The target is an inosine/xanthosine triphosphatase from Bacillota.

Target sequence: MRVGIATDSAEKIRGIKSAFSRFFKIDDTEIEFFHQKVNSGVSKQPFNEETYEGAFNRVNTLIEKSEKADFFISCEAGIEELFGKYFNVQVICIFDFQKQRYLWSKSSGWQIPSADIEIIRNSDLDDYLRKKGITCAEDLLGADYSRAESIAQATEFALASQKLY

Starting binder sequence: HQTLEELLAEAERLLQEAGIDGPDAIVELWRRALERAADADAADDDDGGGPGPATRQVVRFIRLFQRNLRELIEEQRRRRHHHH

All structures and outcomes here were computed rather than measured, with each mutation judged by how a predictive model rated the interface.

## Mutant 1

Binder Trp30 to Phe and Leu72 to Phe gave a mutant that scored far below the starting design, which remained the template (the best design so far). Trp30, in helix 2, had rested against the target's Phe56 and Asn60, and Leu72, in helix 3, against its Gln100. The mutant could not be placed reliably on the target, so its contacts were unknown and neither mutation could be singled out.

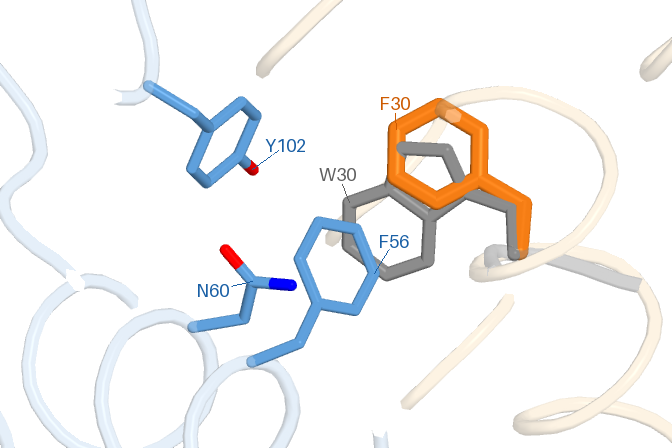
Trp30 to Phe laid onto the template's pose near Phe56, Asn60 and Tyr102, with the old side chain gray, the new one orange and target residues blue. Only one of the repeated predictions is pictured each time, with dashes for its possible hydrogen bonds; the text goes by what most predictions agree on, which may be fewer bonds.

## Mutant 2

With Gln57 to His and Leu72 to Phe, the binder was expected to be much weaker. Gln57, in helix 3, had only grazed the target's Thr61, Glu64 and Lys65, and no dependable complex emerged to show what histidine did there. Phe72 was common to both mutants so far, but its partners could equally have been responsible.

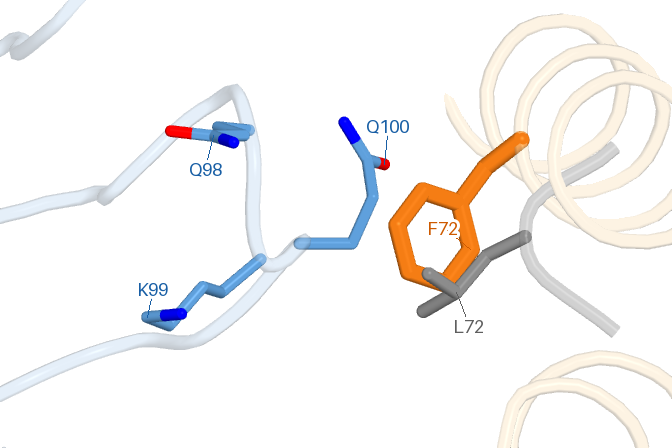
Leu72 to Phe beside target Gln98, Lys99 and Gln100.

## Mutant 3

The modelled interface deteriorated sharply with binder Arg36 to His and Leu64 to Val. Arg36, in helix 2, had lain against target Val42 and formed salt bridges with Glu50 and Glu53, whereas Leu64, in helix 3, only brushed target Ile63. The new pose was uncertain. Histidine is short and mostly neutral, so lost charge pairing was a plausible cause.

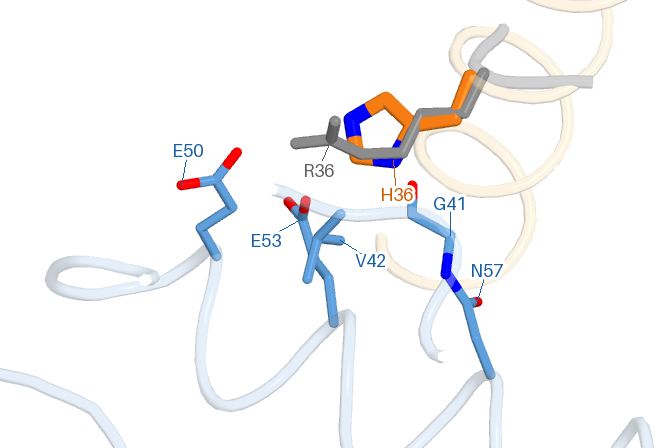
Arg36 to His near target Val42, Glu50, Glu53 and Asn57.

## Mutant 4

Trp30 to Tyr and Ala33 to Ile, both in the binder's helix 2, underperformed the template by a wide margin in silico. No trustworthy pose was found. Tyrosine may have covered the target's Phe56 and Asn60 less fully than tryptophan, or the branched isoleucine may have crowded target Asn57, which alanine had just reached.

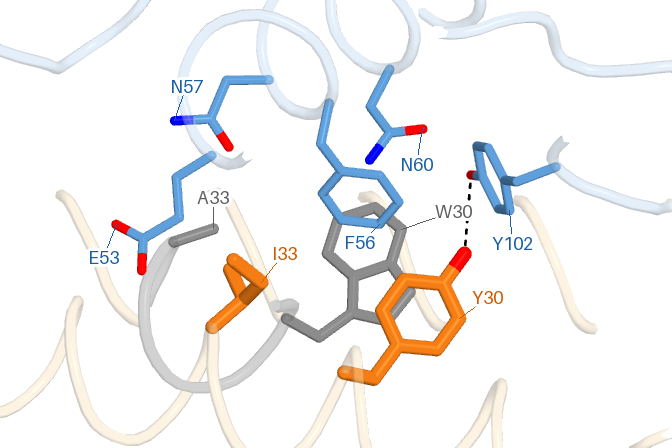
Trp30 to Tyr and Ala33 to Ile near target Glu53, Phe56, Asn57, Asn60 and Tyr102.

## Mutant 5

A binder carrying Ile26 to Thr and Asn68 to Phe scored far below the template. Ile26, in helix 2, had leaned on the target's Tyr102, and Asn68, in helix 3, on its Gln100. Threonine offers an aromatic ring less nonpolar surface, and phenylalanine needs more room than asparagine. With the mutant's placement unresolved, either explanation remained possible.

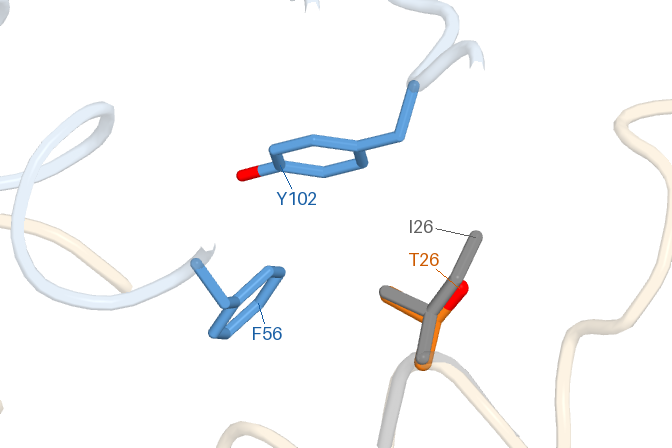
Ile26 to Thr laid onto the template's pose beside target Phe56 and Tyr102.

## Mutant 6

Gly19 to Tyr together with Phe65 to Trp was expected to make a much weaker binder. Gly19, in a loop, had formed a backbone hydrogen bond to target Arg101, and Phe65, in helix 3, had sat against target Phe95 and Tyr102. No convincing complex was predicted. Replacing glycine may have restricted the loop, or tryptophan may have been too bulky for its aromatic neighbours.

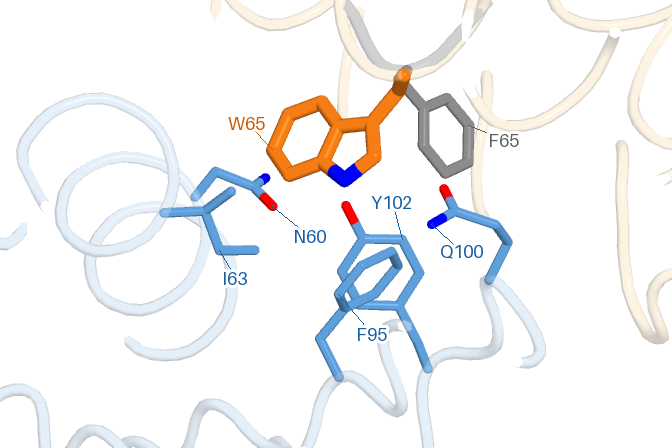
Phe65 to Trp laid onto the template's pose among target Asn60, Ile63, Phe95, Gln100 and Tyr102.

## Mutant 7

Binder Gly19 to Leu and Arg36 to Lys also underperformed heavily in silico, leaving the pose undetermined. Lysine kept the positive charge but lacked arginine's broad guanidinium group, which is well suited to spanning the target's Glu50 and Glu53. The loop glycine near target Arg101 was lost too, so this was no clean test of lysine.

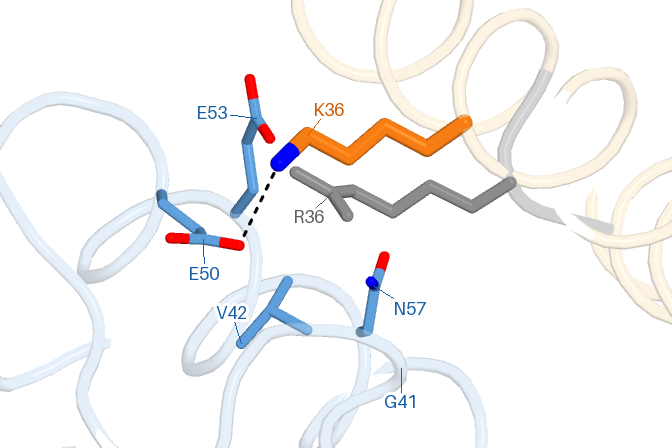
Arg36 to Lys near target Val42, Glu50, Glu53 and Asn57.

## Mutant 8

When binder Leu64 to Val was combined with Leu72 to Phe, the modelled interface improved, and both mutations entered the template. Leu72 had met only target Gln100, but the larger ring also lay along Gln98 and Lys99, whose side-chain carbons can support a flat nonpolar group. Val64 lightly touched target Ile63 and Glu64.

Other contacts shifted. Binder Arg36 settled closer to target Glu50, and Asn68 reached Phe97. Binder Phe61 exchanged Asn60 and Ile63 for Thr61, while Phe65 left Phe95.

Each mutation had already appeared in a poorly scoring pair. Either those earlier partners had done the damage, or Val64 and Phe72 helped only together.

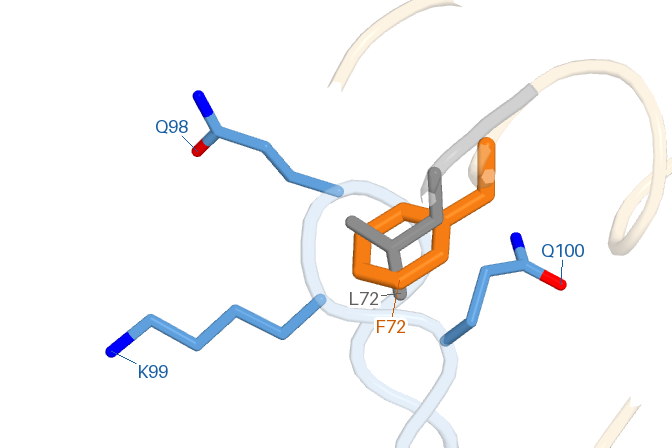
Leu72 to Phe alongside target Gln98, Lys99 and Gln100.

## Mutant 9

Leu69 to Ser and Arg79 to Ala, both in the binder's helix 3, scored far below the new template. Leu69 had rested on target Gln100, while Arg79 made only glancing contact with Gln98. The mutant had no well-defined pose, but losing leucine's nonpolar bulk seemed the likelier cause, given its closer contact.

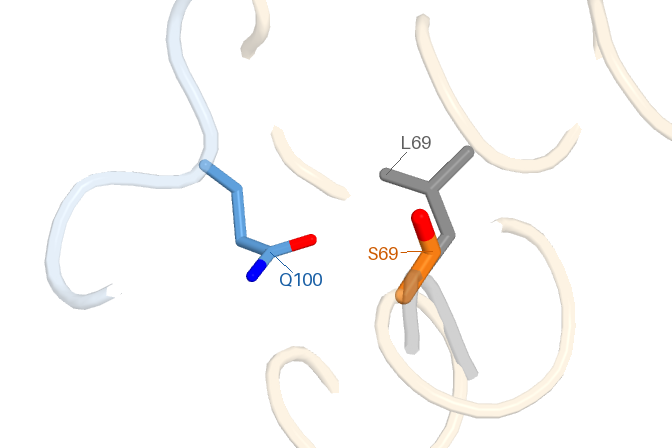
Leu69 to Ser beside target Gln100.

## Mutant 10

Much weaker binding was predicted for binder Arg36 to Trp with Phe72 to Gln. Tryptophan could not replace the salt bridges to target Glu50 and Glu53, and glutamine removed the ring that had spanned target Gln98 to Gln100. Either loss could have accounted for the result, and the complex was too uncertain to distinguish them.

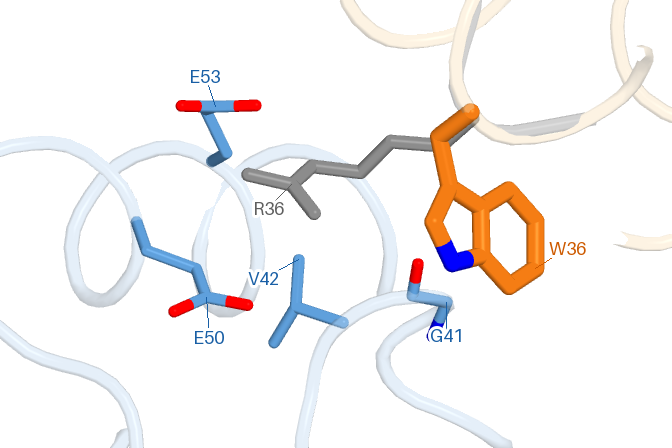
Arg36 to Trp laid onto the template's pose near target Val42, Glu50 and Glu53.

## Mutant 11

With binder Trp30 to Thr and Leu69 to Asn, the modelled interface deteriorated greatly. Both mutations put smaller, polar side chains where hydrophobic ones had touched the target, at Phe56 and Asn60 for Trp30 and at Gln100 for Leu69. Reduced packing was a reasonable inference, although no reliable pose supported it.

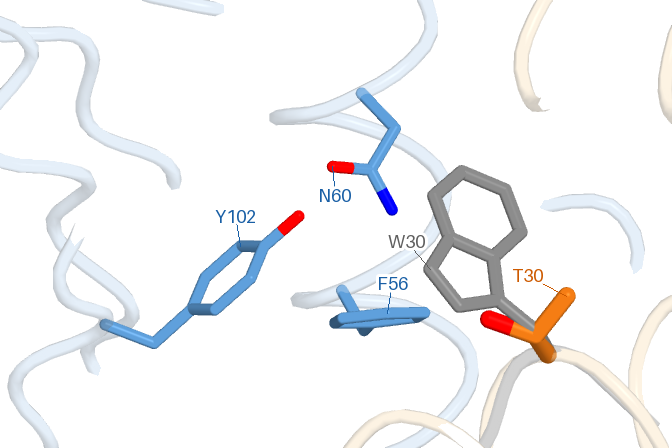
Trp30 to Thr laid onto the template's pose near target Phe56, Asn60 and Tyr102.

## Mutant 12

The binder with Ala33 to Lys and Phe61 to Met fell far below the template in silico and found no clear position on the target. Phe61, in helix 3, had lain against target Thr61 and Glu64, where flexible methionine may have fitted less snugly. Alternatively, lysine may have been too large beside target Asn57, echoing the possible crowding by Ile33.

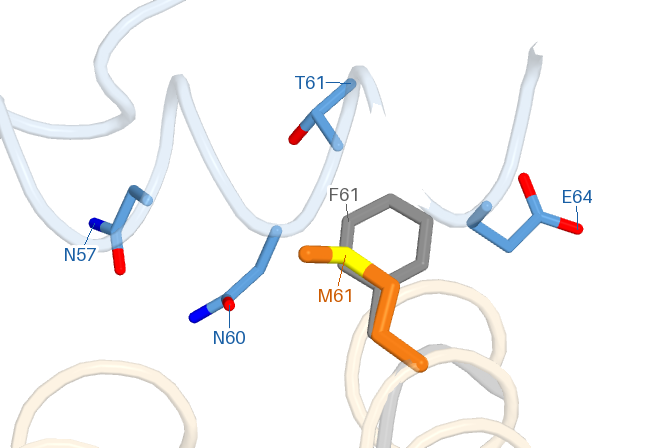
Phe61 to Met near target Asn57, Asn60, Thr61 and Glu64.

## Mutant 13

Binder Ile26 to Gln and the reversion Phe72 to Leu scored far below the template. This time the contacts could be read. Leu72 retained target Gln100 but gave up Gln98 and Lys99. Gln26 kept target Tyr102 and added Phe56, placing a polar amide beside aromatic rings.

Several starting contacts returned: binder Gly19 with target Arg101, Phe61 with Asn60, and Phe65 with Phe95. Binder Arg36 lost its close packing with Glu50. The result was consistent with a benefit from Phe72, but an unfavorable Gln26 could also have explained it.

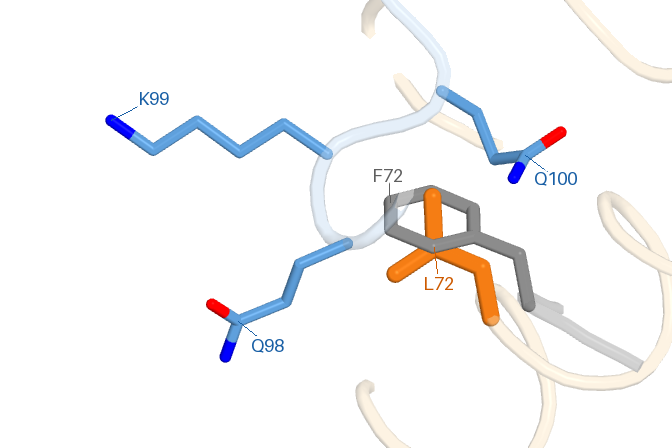
Phe72 to Leu beside target Gln98, Lys99 and Gln100.

## Mutant 14

Trp30 to Leu with Gly49 to Asp was expected to be a far weaker binder, and its pose was unresolved. Leucine stayed hydrophobic but offered the target's Phe56 and Asn60 much less surface than tryptophan. Binder Gly49 lay in a loop without lasting target contact, so any effect of aspartate was probably indirect.

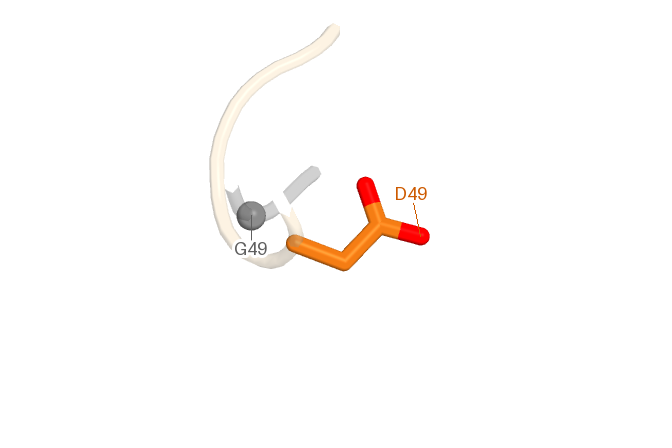
Gly49 to Asp laid onto the template's pose, with no target residue near enough to draw.

## Mutant 15

Binder Leu4 to Pro and Phe61 to Leu outperformed the template in silico, and both were carried forward. Leu61 kept the contacts with target Thr61 and Glu64 and added Asn60. Its compact, branched side chain may have suited this helical surface better than a ring or a flexible methionine. Position 4, in helix 1, made no persistent target contact before or after, although proline could have acted through the binder's fold.

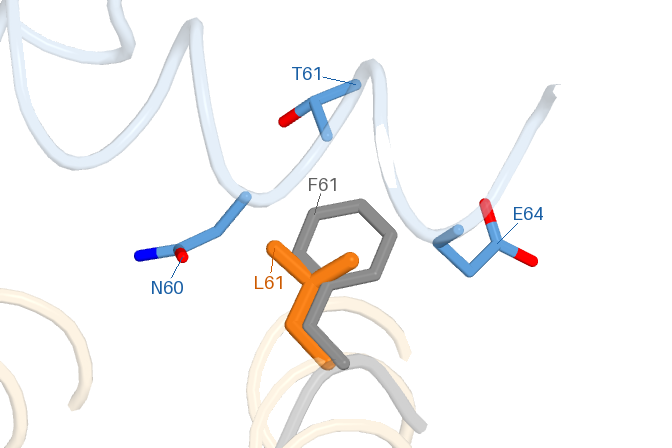
Phe61 to Leu against target Asn60, Thr61 and Glu64.

## Mutant 16

The modelled interface deteriorated severely with binder Trp30 to Phe and Val59 to Ile, and no credible pose remained. Val59, in helix 3, had made no stable contact with the target. Suspicion therefore fell mainly on the smaller ring facing target Phe56 and Asn60, especially as every Trp30 replacement had scored poorly, whatever its partner.

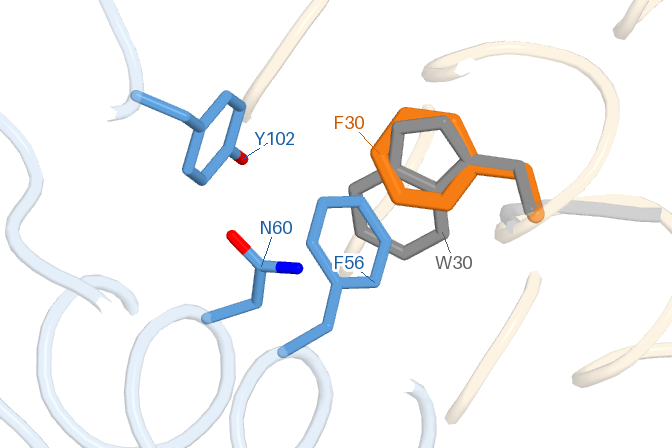
Trp30 to Phe laid onto the template's pose near target Phe56, Asn60 and Tyr102.

## Mutant 17

Binder Glu28 to Leu and Arg79 to Glu scored about level with the template, which was kept. Neither position 28 in helix 2 nor position 79 in helix 3 consistently touched the target, before or after mutation. That probably explained why removing one charge and reversing another mattered so little.

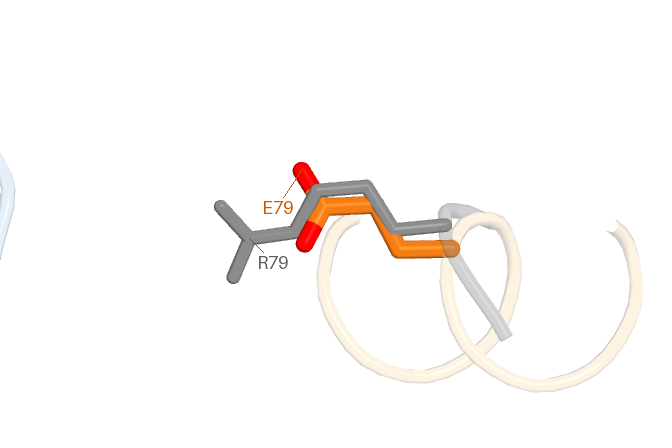
Arg79 to Glu, with no target residue near enough to draw.

## The final design

Mutant 15 was the best overall, carrying Leu4 to Pro, Phe61 to Leu, Leu64 to Val and Leu72 to Phe. It scored far above the starting design, and its interface was predicted with confidence.

Final binder sequence: HQTPEELLAEAERLLQEAGIDGPDAIVELWRRALERAADADAADDDDGGGPGPATRQVVRLIRVFQRNLREFIEEQRRRRHHHH

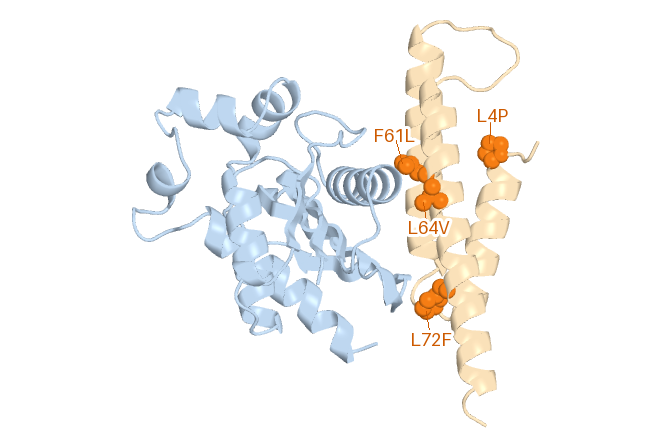
The final complex, with the target pale blue, the binder pale orange and side chains that differ from the start as orange spheres.

## What the target wanted

Because mutations always came in pairs, these preferences were inferences. In the binder's helix 2, the predictions favored tryptophan at position 30 against target Phe56 and Asn60, and arginine at 36 to pair with Glu50 and Glu53. They also favored nonpolar Ile26 on target Tyr102 and a small residue at 33. Binder Leu29, against Glu53, Phe56 and Trp104, and Arg32, salt-bridged to Glu53, supported this face but were never varied.

In helix 3, the predictions favored leucine at 61 against target Asn60, Thr61 and Glu64, and valine at 64 together with phenylalanine at 72, whose ring covered target Gln98 to Gln100. Binder Phe65 on Tyr102, Asn68 on Phe97 and the nonpolar Leu69 were best retained.

The changes to avoid, on these predictions, were shrinking Trp30, replacing Arg36, making positions 26, 69 or 72 polar, and adding bulk at 19, 33, 65 or 68.